# Designing a minibinder against NapD

The surface to be covered on NapD, a chaperone from Pseudomonadota, consists of a helix and the strands beside it. It mixes hydrophobic side chains with polar and charged ones. The binder is a helical miniprotein of 77 residues.

Target sequence: MNICGVLVHARPGQAASVRARMKALPGVEIHRETPEGRFVVTVEDLPGVDVAETVLALHRLPGVLTAALVYHHFEPDPENEDAPVKA

Starting binder: SFAEEVSSAYEILRFAVEAGVPPSTIVFIAKMLLRYFEREAGDSPERKRKVREFRRLYEAIRDGDPPEAVREFFARQ

A model of the two together, with the target as the first chain:
């Protein structure tokens, strides 16, 4: 499973509509928003939706100036990701 | 449009290089964007041509130094 950190820059005055549109996208979570219309979001893989498709959708949302990938995390195969507290 | 989506993908790659993300991240996103475009091109000859151009960038990224490959590709545009 892939998780990407994305910095989204919205046009001034369009931050509310961009926020609503991002919340409607599967796999997008907003962590921070600034007064100038910048959002720190994470994007993760979902069944049938790859992170790249979602990042492209973020870049093309109405009112979005850019969607800059600033972080990428890949979770390993399931046999390697389980909680260590069990052992 | 498809052409606009491809243009956005080039911008995503250029901005990722400017942001200084790790080379493995550049390879990752280029590979996944290529996969998406190969699926969306279908049988359209014009779309396939755009995908082949993007694939050349991906191969340069994969086989070389990803930030430099991206910069060189844009310098030739």
């Amino acid at each position: 499973m892939n998780i990407c950190g994305v910095l989204v820059h919205a046009r001034p005055g369009q931050a509310a509509s961009v926020r609503a549109r991002m919340k409607a996208l599967p796999g997008v979570e907003i962590h921070r928003e600034t007064p100038e219309g910048r959002f720190v979001v994470t994007v993760e893989d979902l069944p049938g939706v790859d992170v790249a498709e979602t990042v492209l959708a973020l870049h093309r949302l109405p009112g979005v100036l850019t969607a800059a990938l600033v972080y990428h995390h890949f979770e390993p195969d399931p046999e390697n990701e389980d909680a260590p507290v069990k052992a | 449009s498809f052409a606009e989506e491809v243009s956005s993908a080039y911008e995503i790659l250029r901005f990722a290089v400017e942001a200084g993300v790790p080379p493995s991240t550049i390879v990752f996103i280029a590979k996944m964007l290529l996969r998406y475009f190969e699926r969306e091109a279908g049988d359209s000859p014009e779309r396939k041509r755009k995908v082949r151009e993007f694939r050349r960038l991906y191969e340069a990224i994969r086989d070389g130094d990803p930030p430099e490959a991206v910069r060189e590709f844009f310098a030739r545009q």

Every structure here is a prediction, and every verdict on binding is computed from those structures, not measured. Each mutant is made from, and compared with, the best design so far, called the reference. The first reference is the starting binder, which the model cannot place reliably on NapD.

## 1. What do E4D, F28L and L33M do?

The mutant scores below the reference. It shortens an acid in the binder's first helix and exchanges hydrophobic residues in the second, but its position on NapD remains uncertain.

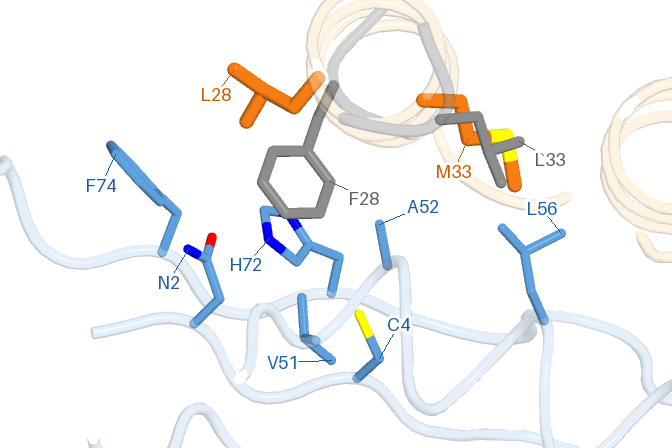
F28L and L33M are shown with NapD's Cys4, Leu56 and His72, with old side chains gray, new ones orange and target residues blue. The close-ups each come from a single predicted structure, whose polar contacts are dashed; the text follows the consensus of the predictions, so the two can differ.

## 2. How do I29Q, R35T and F37W fare?

They are predicted to impair binding. The second helix gains a polar amide, loses a positive charge and takes a larger ring, with no dependable interface to explain the decline.

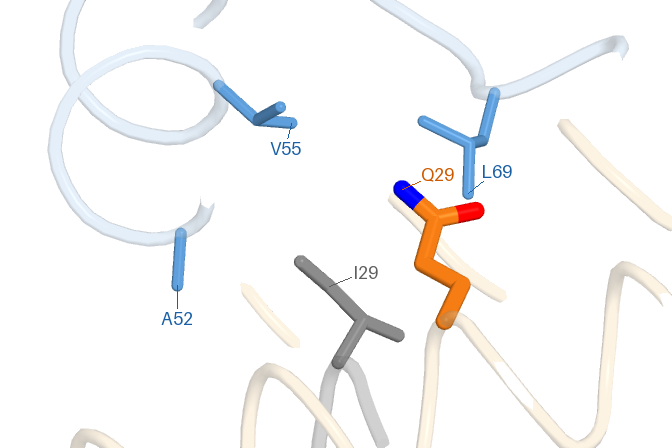
I29Q is shown with NapD's Ala52, Val55 and Leu69.

## 3. What comes of S1T, E5L, A16R and Y36A?

This mutant is predicted to bind worse. The replacements span the amino terminus and the first two helices, and without reliable contacts none can be singled out.

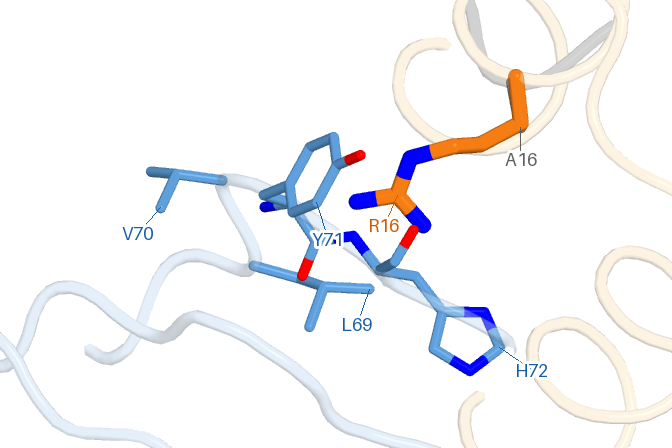
A16R is shown with NapD's Leu69 and Val70, the old binder overlaid on the new pose.

## 4. What about A9V, E11Q and A16K?

By the model, binding becomes less likely. The first helix grows bulkier and more positive, and the binder still lacks a definite place.

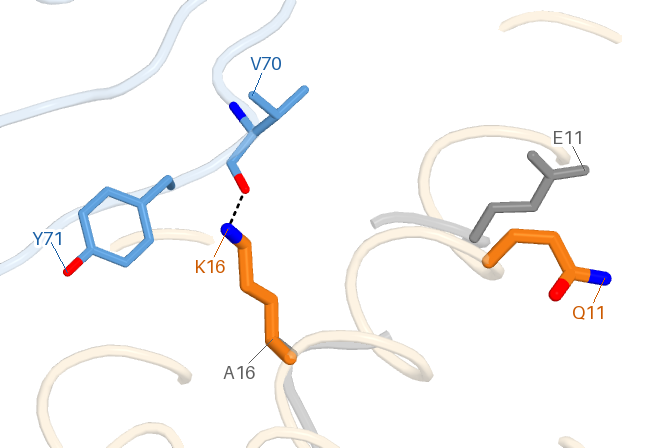
A16K and E11Q are overlaid on the old binder, with NapD's Val70 and Tyr71.

## 5. What does E5L do alone?

It scores about level with the reference, which stays. Trading this first-helix acid for a hydrophobic side chain leaves the docking unresolved.

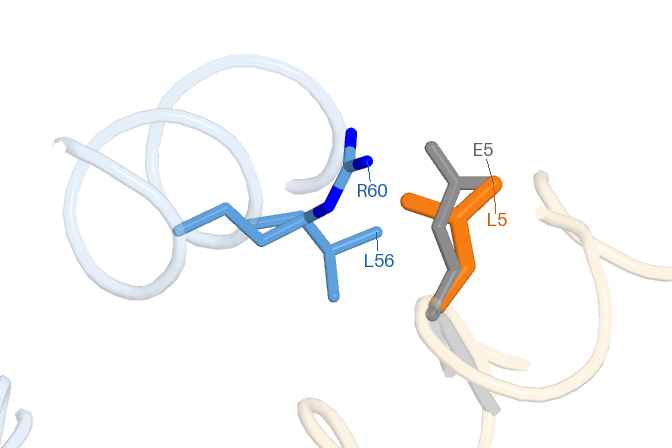
E5L is shown with NapD's Leu56 and Arg60.

## 6. How do E4K, S8I, F28H and I29M compare?

Together they score below the reference. They reverse a charge and remove a hydroxyl in the first helix, and alter hydrophobic positions in the second. No trustworthy contacts reveal which matters.

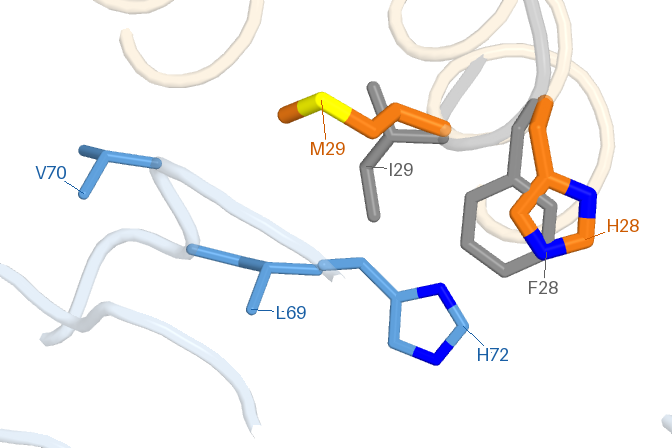
F28H and I29M are overlaid on the old binder, with NapD's Leu69, Val70 and His72.

## 7. What follows from E4W, A16I, A19M and M32V?

Predicted binding worsens. The first helix gains considerable hydrophobic bulk and a second-helix methionine shrinks, yet no clear complex emerges.

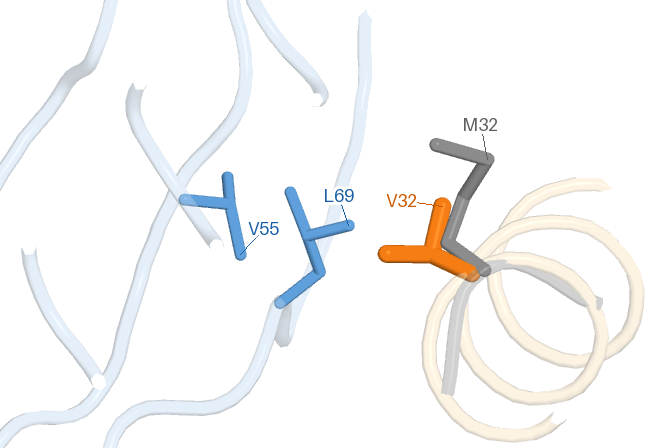
M32V is overlaid on the old binder, with NapD's Val55 and Leu69.

## 8. What happens with E4V, F15Q, R35K and F37A?

The mutant is less likely to bind, by the model. Each of the first two helices loses an aromatic ring, but the placement is too uncertain to suggest a cause.

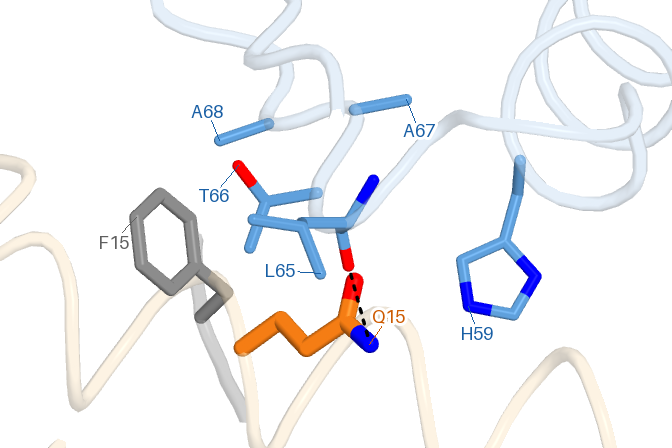
F15Q is shown with NapD's Thr66, Ala67 and Ala68.

## 9. What is the effect of R39M?

It is predicted to impair binding. The second helix loses a positive charge, which might matter near NapD's acidic residues, though no reliable contact shows this.

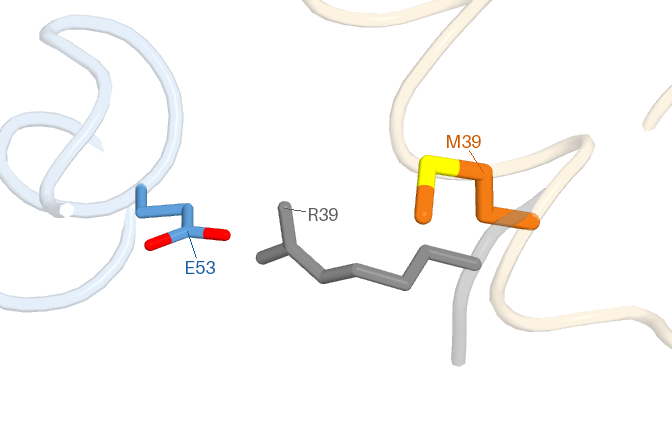
R39M is shown with NapD's Glu53.

## 10. Where do E5P, A9L and A16P lead?

The result scores below the reference. Proline cannot donate a backbone hydrogen bond and may disrupt the first helix, but the docking stays too vague to confirm a reason.

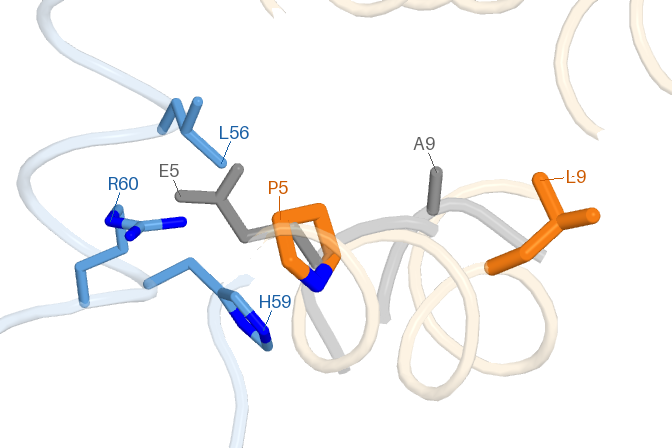
E5P and A9L are overlaid on the old binder, with NapD's Leu56, His59 and Arg60.

## 11. What does F15D change?

This mutant is predicted to bind far better and becomes the reference. The binder, unplaced with Phe15, now has a defined position. Its Asp15, in the first helix, lies against NapD's Thr66 and Ala68 and forms a hydrogen bond to the backbone of Ala67. A short carboxylate can accept a bond from an exposed strand edge, as a phenyl ring cannot, which plausibly fixes the helix in place.

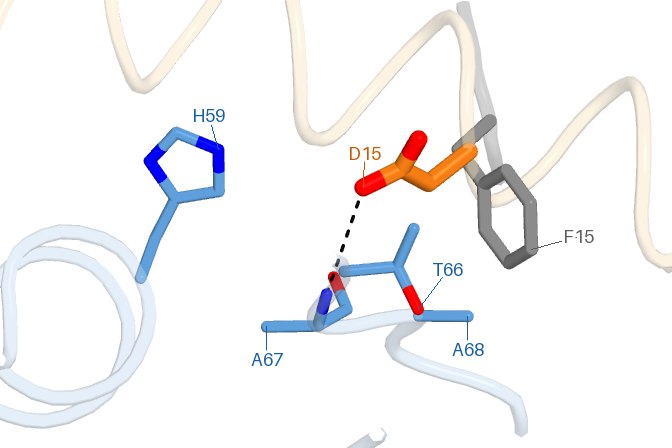
F15D is shown with NapD's Thr66, Ala67 and Ala68.

## 12. How does the set E4A, A19F, L33F and E40R perform?

It scores far above the reference, and all four replacements carry forward. In the binder's first helix, Ala19 only grazes NapD's Ala68 and Val70, whereas Phe19 rests on Leu7 and Val70. In the second, Leu33 meets only NapD's Leu56, while Phe33 also reaches Ala52 and Val55. The binder's Phe28 gains contact with NapD's Phe74.

E4A gives up a salt bridge to NapD's Arg60, and position 40 makes no lasting contact either way. Fuller hydrophobic coverage probably drives the gain, though this mutant cannot divide the credit.

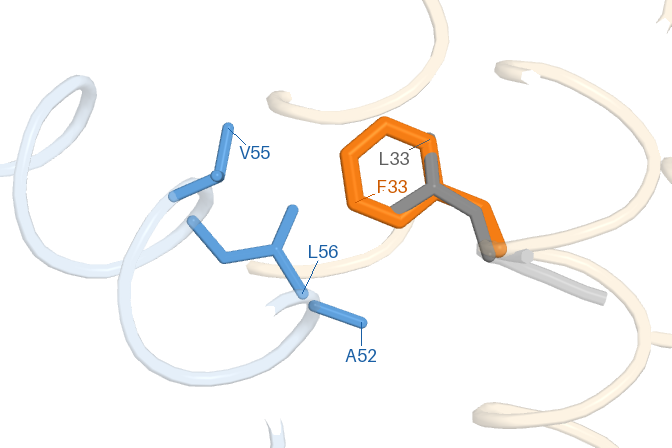
L33F is shown with NapD's Ala52, Val55 and Leu56.

## 13. What difference does V21A make?

Predicted binding is essentially unchanged, so Val21 stays. This binder loop residue leans on NapD's Val70, while alanine only brushes Leu69 and Val70. The binder's Thr25 picks up contact with both, perhaps compensating.

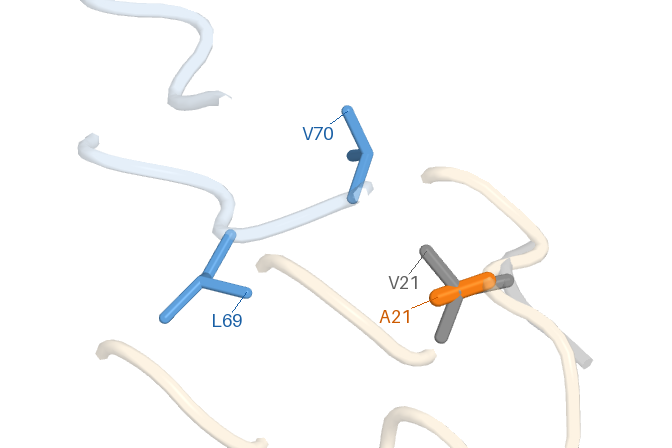
V21A is shown with NapD's Leu69 and Val70.

## 14. What results from S8A?

By the model, the mutant is far less likely to bind. Ser8, in the binder's first helix, hydrogen-bonds to NapD's His59. Alanine touches His59 and Arg60 but has no hydroxyl to make that bond. The binder also loses Asp15's bond to Ala67, Phe28's contact with Phe74 and Phe33's with Val55, suggesting that one small polar group helps align the whole interface.

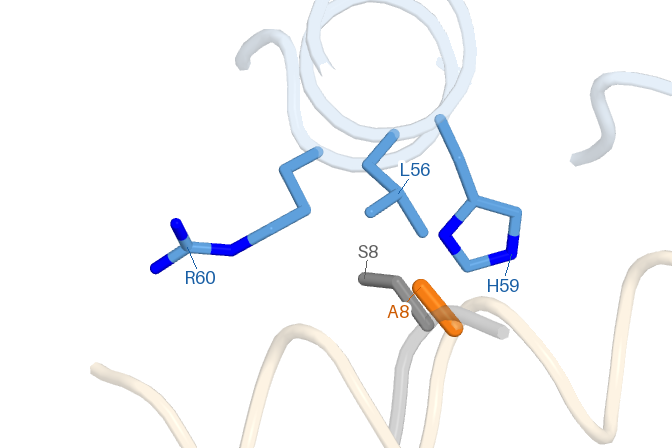
S8A is shown with NapD's Leu56, His59 and Arg60.

## 15. What do Y10K, A16S and R35N bring?

They are predicted to improve binding, and this mutant becomes the reference. The binder's Ala16 only skims NapD's Ala68 and Leu69, whereas Ser16 hydrogen-bonds to the Leu69 backbone, adding an anchor beside Asp15. That is the likeliest explanation, since positions 10 and 35 have no steady target contact before or after, but it is not tested separately. Elsewhere, the binder's Ser8 gains contact with NapD's Arg60, and Phe28 leaves Phe74.

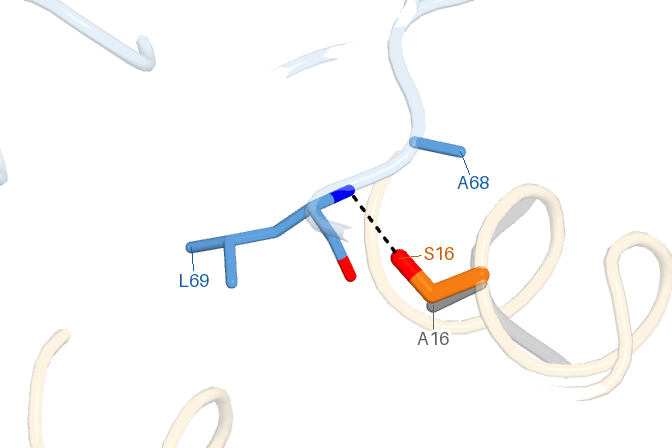
A16S is shown with NapD's Ala68 and Leu69.

## 16. How does the binder respond to D15V, S16T and F28D?

It is predicted to bind worse. Thr16 keeps the bond to NapD's Leu69, but Val15 retains only contact with Thr66, losing the Ala67 bond. Asp28 hardly reaches NapD's His72, on which Phe28 rests.

The binder's Glu11 also loses its bond to His59, and Ile12 parts from Val55 and Leu56. New contacts, from the binder's Phe19 to Ala68 and Met32 to Cys4, apparently cannot offset this.

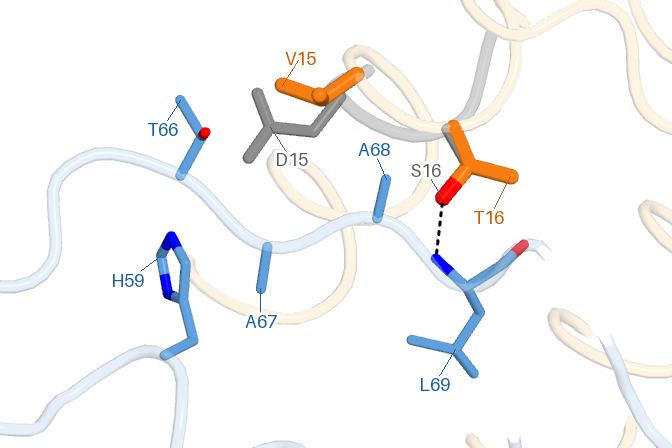
D15V and S16T are shown with NapD's Thr66, Ala67 and Leu69.

## 17. What about E5Y, V21F, I29L and Y36Q?

The mutant scores far below the reference, and the model can no longer place it reliably. All four original residues touch NapD: Glu5 at Leu56, Val21 at Val70, Ile29 at Leu69, and Tyr36 across Asp50, Ala52, Glu53 and Leu56. Losing the broad tyrosine contact or crowding the interface with new rings could each be responsible.

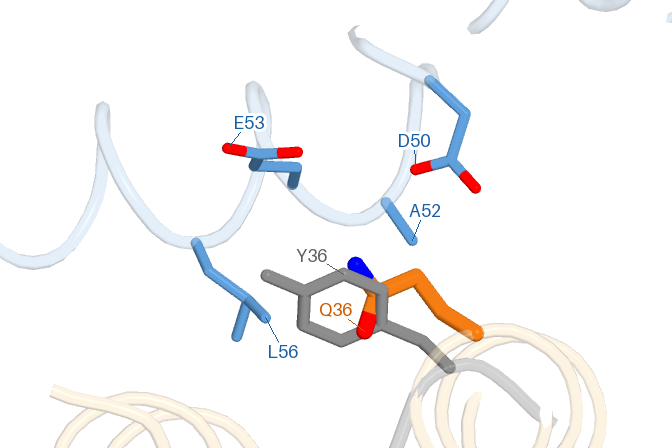
Y36Q is shown with NapD's Asp50, Ala52, Glu53 and Leu56.

## 18. What is the outcome of A4V, S16A, F28L and F37N?

Predicted binding is far worse. The binder's Ala16 cannot bond to NapD's Leu69 as serine does, Leu28 scarcely meets His72, and Asn37 loses phenylalanine's contact with Leu56. Val4 gives up a faint touch on Arg60.

The binder's Ile12 also leaves Val55 and Leu56, and Ser8 leaves Arg60, although Met32 reaches Cys4. Polar anchoring and hydrophobic cover diminish together, so either may contribute.

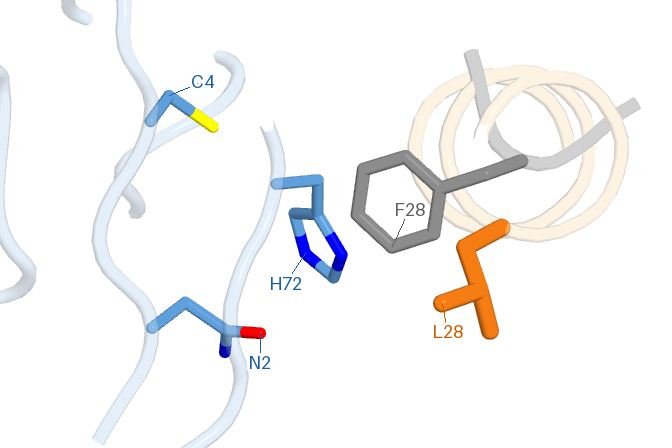
F28L is shown with NapD's Asn2, Cys4 and His72.

## 19. What does F33L do alone?

It scores far below the reference. The binder's Phe33 spans NapD's Ala52, Val55 and Leu56, but leucine reaches only Leu56, and the binder's Glu5 loses contact with that residue too. This isolated reversal supports a role for L33F in mutant 12 and suggests that the patch needs size as well as hydrophobicity.

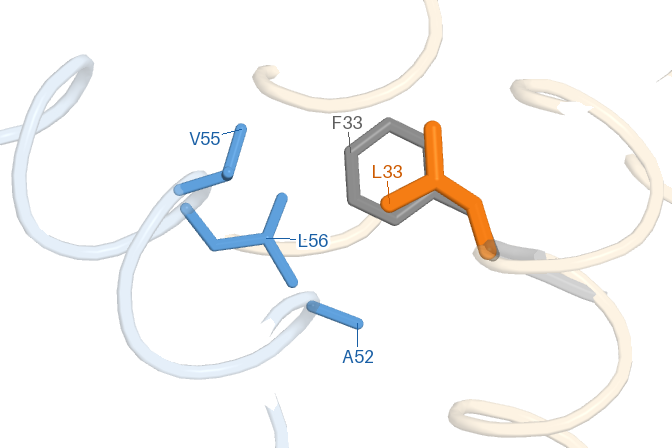
F33L is shown with NapD's Ala52, Val55 and Leu56.

## The overall design

Mutant 15 is the best, carrying E4A, Y10K, F15D, A16S, A19F, L33F, R35N and E40R. It is predicted to bind far better than the starting binder, with a confidently modelled interface.

Final binder: SFAAEVSSAKEILRDSVEFGVPPSTIVFIAKMFLNYFERRAGDSPERKRKVREFRRLYEAIRDGDPPEAVREFFARQ

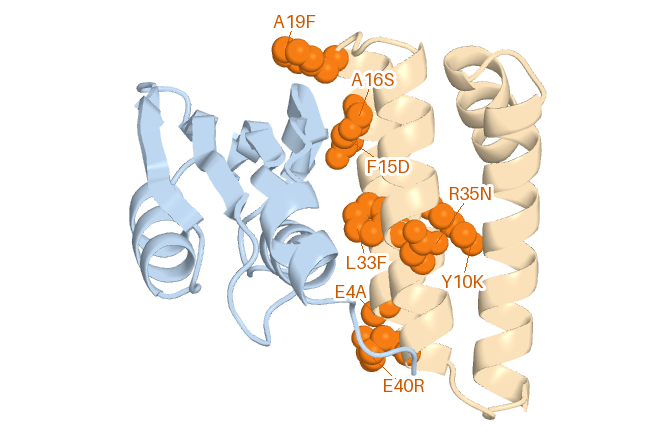
The final complex shows NapD in pale blue and the binder in pale orange, with side chains that differ from the start as orange spheres.

## What does NapD want from a binder?

The predictions favor short polar side chains on the binder's first helix: Asp15 and Ser16 for NapD's backbone at Ala67 and Leu69, and Ser8, joined by Glu11, for His59. They also favor broad hydrophobic cover of the target helix around Ala52, Val55 and Leu56, supplied by the binder's Phe33 along with Ile12, Tyr36 and Phe37. Single replacements support positions 8, 15 and 33 most directly.

Around this core, the binder's Phe19 covers NapD's Leu7 and Val70, Phe28 meets His72, Ile29 meets Leu69, and Arg39 forms a salt bridge with Asp50. Position 21 tolerates alanine. The predictions argue against removing the hydroxyl at 8, putting phenylalanine at 15 or shrinking Phe33 to leucine, and less directly against stripping the second helix of its other contacting rings.